Side-chain replacements in a nanobody directed at a cyanobacterial putative nucleotidyltransferase

A helical phenylalanine, met by both the framework and CDR2 of the nanobody, is the landmark of this site on a putative nucleotidyltransferase from Cyanophyceae. Leucine and isoleucine side chains accompany it, and the site extends across strands and loops bearing acidic and hydrophobic residues. All structures and binding effects described here are computed, and none has been tested by experiment.

Target sequence: MNKEELKHYRSQIKSLAERYHAPNVRVFGSTVRDDNTPESDVDFLIDVSPEQTLFDLIRLTRALKELLGCEVDVAQSTVLHPIIRDEVLEQAVSLDDL

Starting nanobody: QVQLVESGGGSVQAGGSLRLSCAASGSISRIYIAGWFRQAPGKEREGVAALESSSGSTYYADSVKGRFTVSLDNAKNTVYLQMNSLKPEDTALYYCAALVKIPKDGGVIRIRAYWGQGTQVTVSA

Residues are numbered sequentially along each chain, not by an antibody scheme. Every replacement is made in the binder, and each mutant is built from the current lead, initially the starting nanobody.

(1) In I33T/A50M, the replacements fall on Ile33 of CDR1, which rests against target Leu54 and Ile58, and Ala50 of CDR2, which meets target Leu54 and Phe55. This mutant is predicted to engage the target less tightly than the current lead, and is set aside. Thr33 keeps only Leu54, Met50 trades Leu54 for Ile58, and binder Tyr32 loses its hydrogen bond to target Gln76. Either a polar threonine or a long methionine may fit this hydrophobic helix poorly.

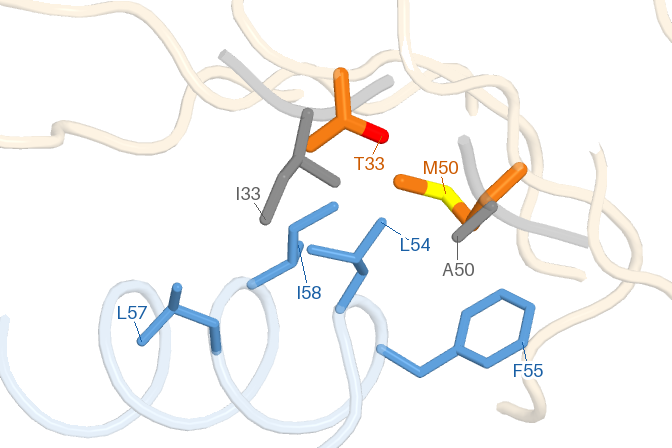
Replacements I33T/A50M beside target Leu54, Phe55, Leu57 and Ile58, with old side chains in gray, new ones in orange and target residues in blue. Throughout, dashed lines are the polar contacts of just the one model drawn; only those that persist from model to model count as bonds in the text.

(2) E52Y/L99T changes Glu52 of CDR2, which grazes target Leu54, and Leu99 of CDR3, which lies against target Leu57 and Ile58. The pair is expected to make the nanobody bind worse, so the lead stands. Tyr52 settles on Leu54, but Thr99 no longer reaches Leu57. Lost hydrophobic coverage may outweigh the new aromatic contact, although neither replacement is tested alone.

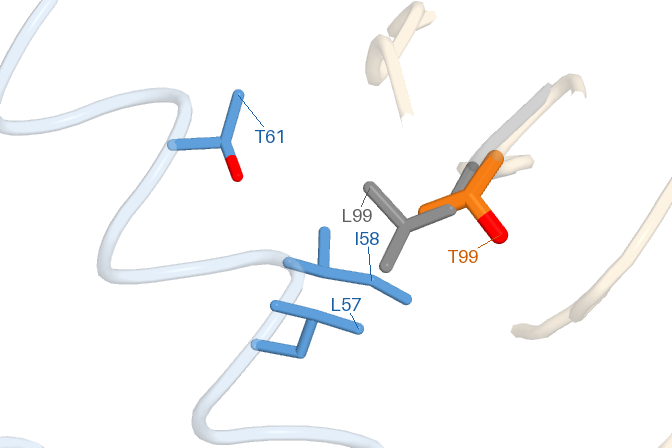
L99T with target Leu57, Ile58 and Thr61.

(3) G107Y/I111V alters CDR3, where Gly107 only brushes target Ile84, and Ile111 both contacts target Val74 and shares a backbone hydrogen bond with it. Predicted affinity is higher, and the mutant becomes the current lead. Val111 preserves the interactions with Val74, while Tyr107 covers target His81, Ile83 and Ile84 and bonds backbone to backbone with His81. The added aromatic surface is the likelier cause, but the two effects cannot be separated.

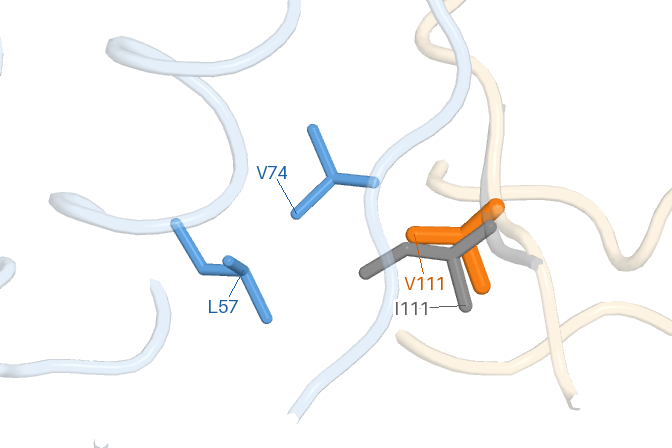
I111V with target Leu57 and Val74.

(4) E52P replaces Glu52, which in the current lead leans on target Leu54. The modeled complex suggests tighter binding, and the replacement is carried forward. Pro52 itself hardly reaches Leu54; binder Tyr59 gains contact with that residue, while binder Val108 loses target Leu80. Proline may help by stiffening CDR2 or by removing a charge from the edge of a hydrophobic patch.

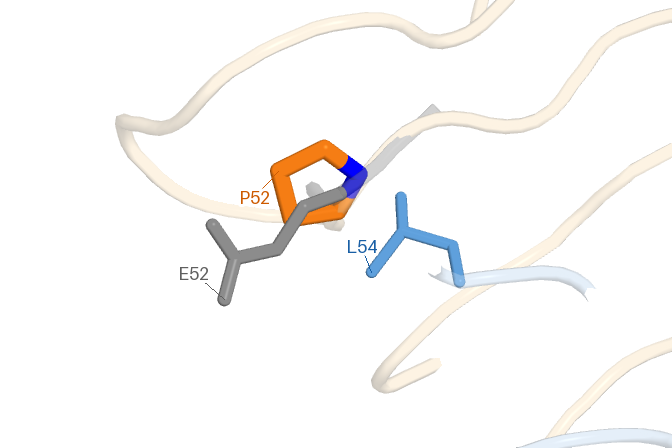
E52P with target Leu54.

(5) I109V shortens Ile109 of CDR3, which has only glancing contact with target Val74 and Ala75. The mutant is predicted to hold the target about as tightly as the current lead, which is retained. Val109 is equally peripheral, so the deleted methyl group probably contributes little.

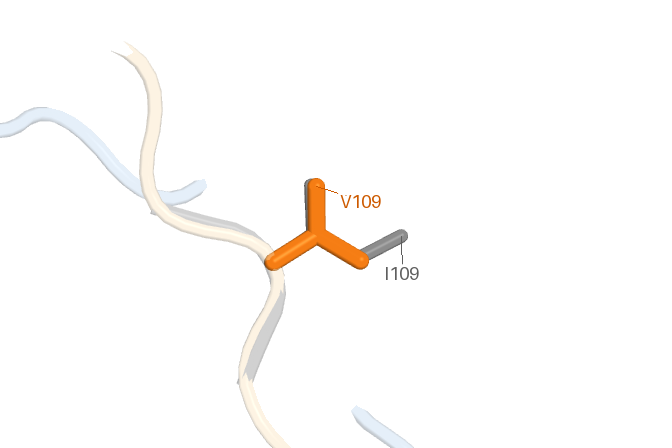
Close-up of I109V, with no target residue near enough to be drawn.

(6) A50L/P52D acts on Ala50, against target Leu54 and Phe55, and Pro52, at the fringe of Leu54. The calculation has these replacements making binding worse, and they are dropped. Leu50 adds target Ile58, but binder Ile33 loses it, binder Tyr32 gives up its bond to target Gln76, and Asp52 finds no steady partner. As with methionine, bulk at position 50 may displace its neighbors; exchanging the favorable proline for an acid could also explain the loss.

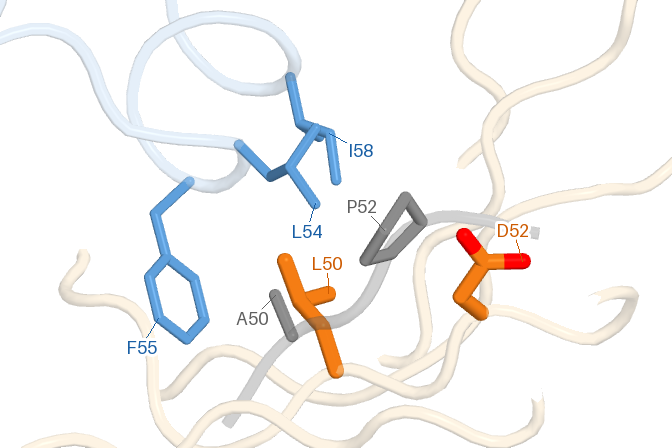
A50L/P52D with target Leu54, Phe55 and Ile58.

(7) V111D/R112N replaces Val111, paired with target Val74, and Arg112, which forms salt bridges with target Asp41, Glu71 and Asp73. Predicted affinity is far lower than that of the current lead, which stays. No bound arrangement can be modeled with confidence, so new contacts cannot be assigned. Removing a positive charge and adding a negative one beside an acidic surface plausibly undermines the association.

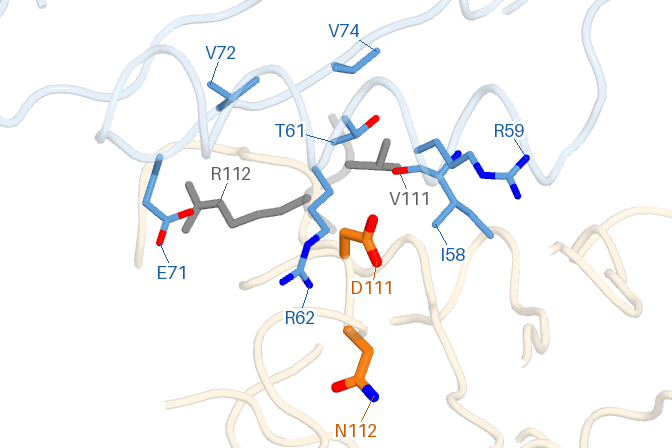
V111D/R112N laid onto the earlier design's pose, with target residues including Arg62, Glu71, Val72 and Val74.

(8) L51M/I102E involves two marginal residues, Leu51 of CDR2 near target Leu54 and Ile102 of CDR3 near target Asp73. The model suggests that binding loosens greatly, and the mutant is discarded. Met51 remains marginal and Glu102 has no stable contact, yet binder Val108 and Arg110 both leave target Phe28, and binder Leu99 leaves target Thr61. A glutamate near the target's acids may disturb the seating of CDR3, though an effect of Met51 is not excluded.

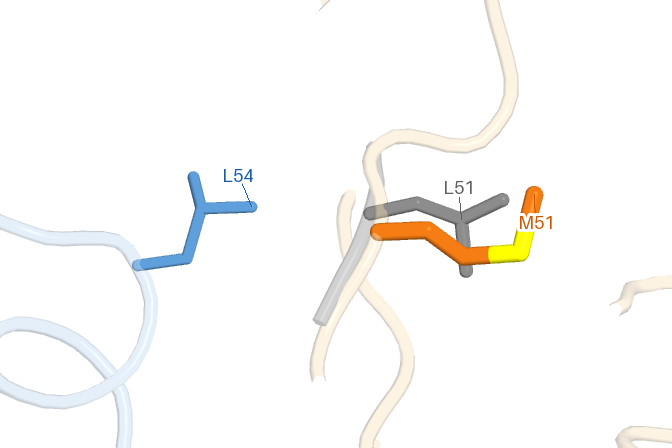
L51M with target Leu54.

(9) A97D places an acid at the base of CDR3, where Ala97 scarcely meets target Ile58. The mutant is expected to engage the target about as tightly as the current lead, and is not adopted. Asp97 contacts Ile58 and forms a salt bridge with target Arg62, while binder Tyr32 loses its bond to target Gln76. The cost of partly burying a carboxylate may cancel the benefit of the ion pair.

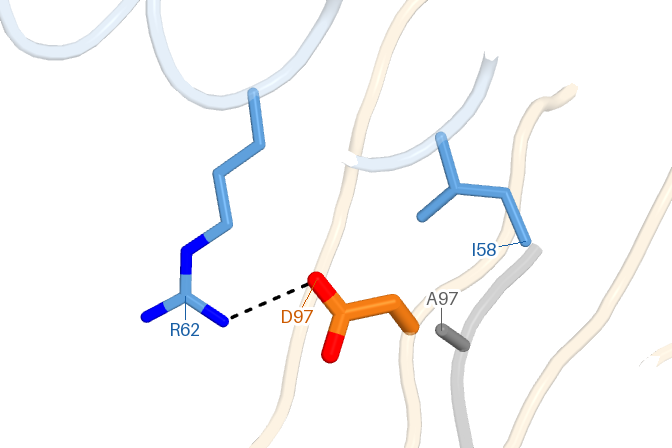
A97D with target Ile58 and Arg62.

(10) Y32F/I33F changes CDR1, where Tyr32 hydrogen-bonds to target Gln76 and Ile33 covers target Leu54 and Ile58. Together they are predicted to make binding much worse, leaving the lead unchanged. Phe32 lacks the hydroxyl for that bond, and although Phe33 adds target Phe55, binder Ala50 and Tyr59 both lose Leu54. Since A97D forfeits the same hydrogen bond with little net effect, crowding by Phe33 is an attractive but unproven explanation.

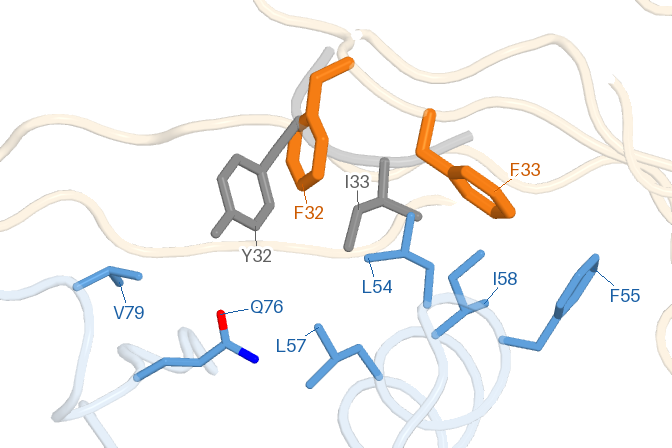
Y32F/I33F with target residues including Leu54, Phe55, Ile58 and Gln76.

(11) I102T/I109L replaces Ile102, which skims target Asp73, and Ile109, which skims target Val74 and Ala75. Computed affinity is far lower, and the current lead is kept. Neither new residue touches the target consistently, and such small contact changes do not explain the result. One possibility is that these nonpolar, beta-branched residues support the shape of CDR3.

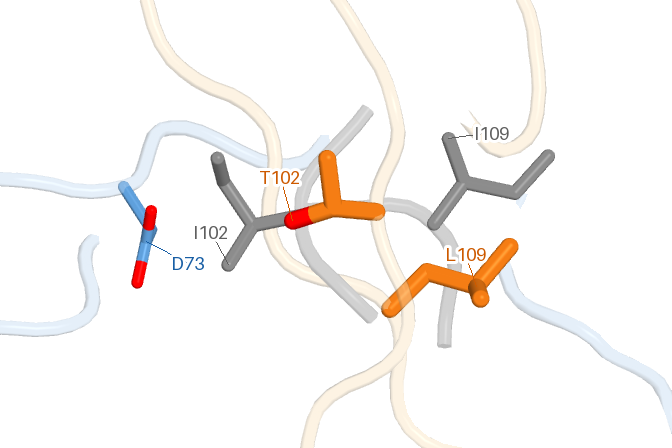
I102T/I109L with target Asp73.

(12) G106P/V108I changes Gly106, which has no lasting target contact, and Val108, which sits on target Phe28 and Ile84. The modeled complex points to tighter binding, and this mutant becomes the current lead. Ile108 extends to target Val88, Pro106 stays clear of the target, and binder Tyr107 recovers its backbone bond to target His81, which had lapsed in the previous lead. Fuller hydrophobic packing, a more rigid loop, or both may be responsible.

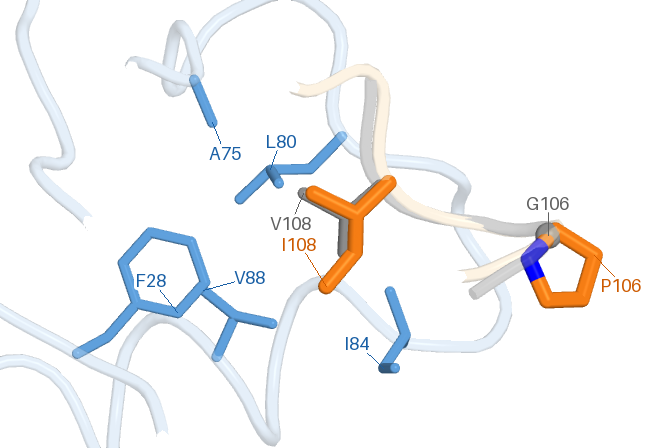
G106P/V108I with target residues including Phe28, Leu80, Ile84 and Val88.

(13) V100I/I102V modifies Val100 of CDR3, which makes no regular target contact, and Ile102, at the margin of target Asp73. The mutant is predicted to bind about as tightly as the current lead, and does not displace it. Both positions remain peripheral, while binder Arg112 adds packing against Asp73. Unlike glutamate or threonine, valine keeps position 102 nonpolar, which may be why it is tolerated.

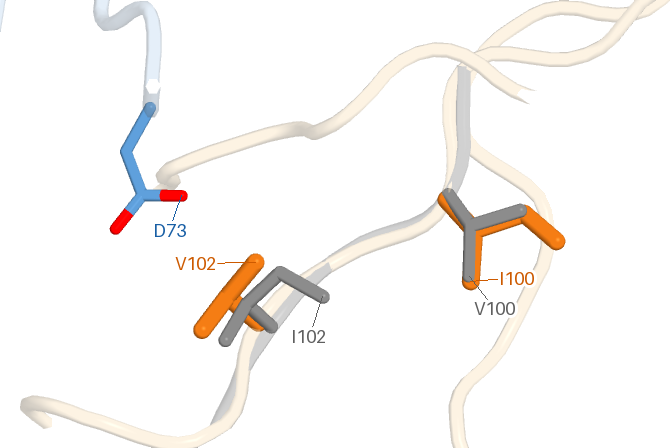
V100I/I102V with target Asp73.

(14) Y59A removes the ring of Tyr59 in CDR2, which spreads over target Thr53, Leu54 and Phe55. The nanobody is expected to bind no differently to any clear degree, and the lead remains. Ala59 retains only Phe55. The ring therefore seems to supply little net binding energy despite its broad footprint.

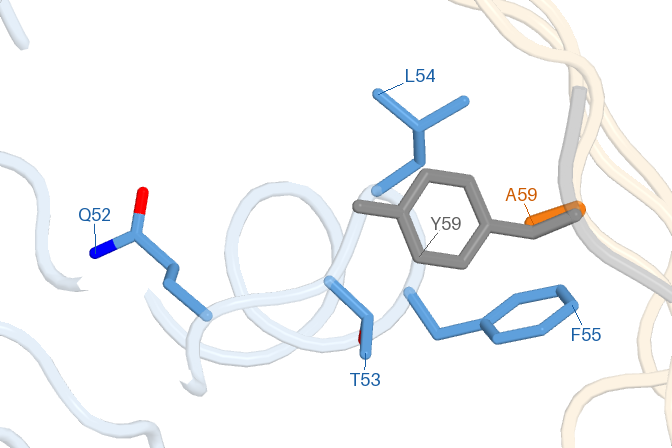
Y59A with target Gln52, Thr53, Leu54 and Phe55.

(15) I33V/I102V trims Ile33, on target Leu54 and Ile58, together with Ile102, beside target Asp73. Predicted affinity is similar to that of the current lead, which is retained. Val33 keeps both helix contacts, whereas threonine had lost Ile58, and Val102 stays marginal. A compact aliphatic side chain appears sufficient at each position.

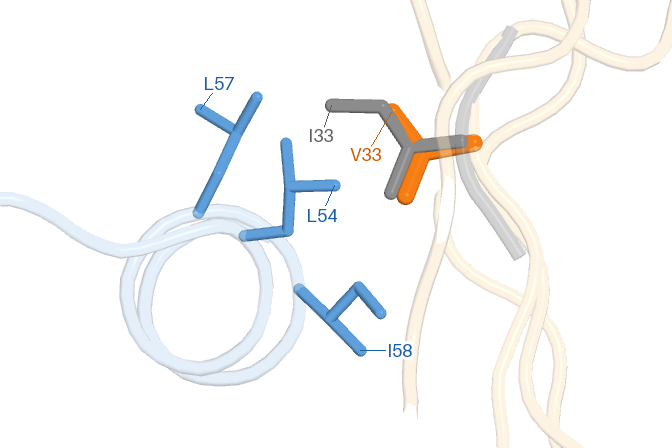
I33V with target Leu54, Leu57 and Ile58.

(16) Y59N substitutes an amide for the Tyr59 ring that lies over target Thr53, Leu54 and Phe55. The model suggests essentially unchanged binding, and the replacement is not taken up. Asn59 touches Leu54 and Phe55 and hydrogen-bonds to the Leu54 backbone. With alanine also accepted, this position appears permissive.

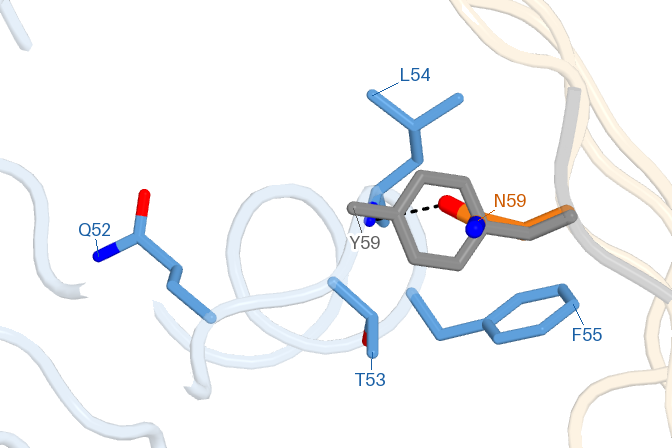
Y59N with target Gln52, Thr53, Leu54 and Phe55.

(17) S57D/I108R introduces charges at Ser57 of CDR2, barely within reach of target Leu54, and Ile108, which nestles against target Phe28, Ile84 and Val88. The mutant is predicted to engage the target far less tightly than the current lead, and is set aside. Asp57 stays peripheral, while Arg108 forms a salt bridge with target Asp43 but abandons Phe28 and Val88, and binder Tyr107 loses target Ile84 and its bond to His81. The new ion pair probably cannot repay this disruption, though Asp57 may contribute to the loss.

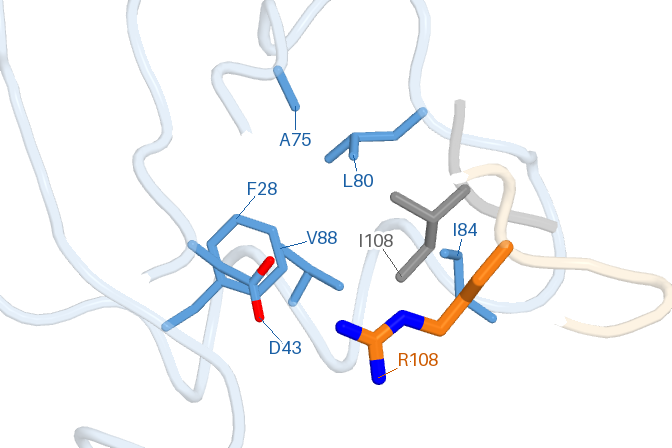
I108R with target residues including Phe28, Asp43, Ile84 and Val88.

(18) R112D reverses the charge of Arg112, the partner of target Asp41, Glu71 and Asp73. This replacement is predicted to make binding far worse, and the lead stands. As with V111D/R112N, the model yields no reliable complex. Here the effect belongs to position 112 alone, and it most likely reflects salt bridges giving way to repulsion.

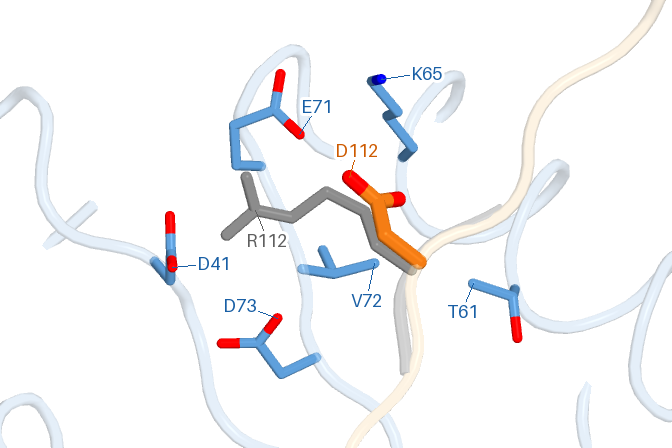
R112D with target residues including Asp41, Glu71 and Asp73.

The best design overall is mutant 12, which carries E52P/G106P/G107Y/V108I/I111V. Its interface is modeled with confidence, and its predicted binding is far better than that of the starting nanobody.

Final nanobody: QVQLVESGGGSVQAGGSLRLSCAASGSISRIYIAGWFRQAPGKEREGVAALPSSSGSTYYADSVKGRFTVSLDNAKNTVYLQMNSLKPEDTALYYCAALVKIPKDPYIIRVRAYWGQGTQVTVSA

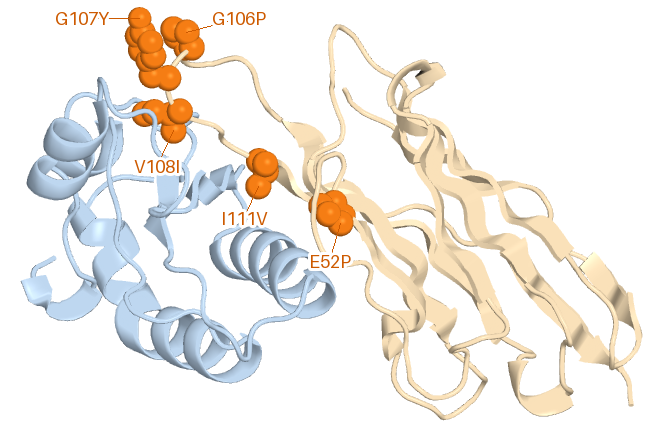
The whole final complex, with the target in pale blue, the binder in pale orange and side chains that differ from the start as orange spheres.

The predictions favor a binder that meets three surfaces of this target. The acidic cluster of Asp41, Asp43, Glu71 and Asp73 calls for positive charge, supplied by binder Lys104, Arg110 and Arg112, with the most direct evidence for Arg112. Alongside it, binder Val111 pairs its backbone with target Val74. The hydrophobic patch of target Phe28, Ile83, Ile84 and Val88 appears to suit an aromatic residue at binder position 107 and a branched aliphatic one at 108. The helix bearing target Leu54, Phe55 and Ile58 is covered by binder Phe37 and Leu99, with isoleucine or valine preferred at 33 and alanine at 50.

Away from these contacts, the models favor proline at binder position 52 and, in combination with Ile108, at 106. They favor isoleucine or valine at 102 and 109, and leave position 59 fairly free. They argue most clearly against an acid at 112 and, on the weaker evidence of paired replacements, against bulk at 33 or 50, polar residues at 33, 99 or 102, and charge at 108 or 111.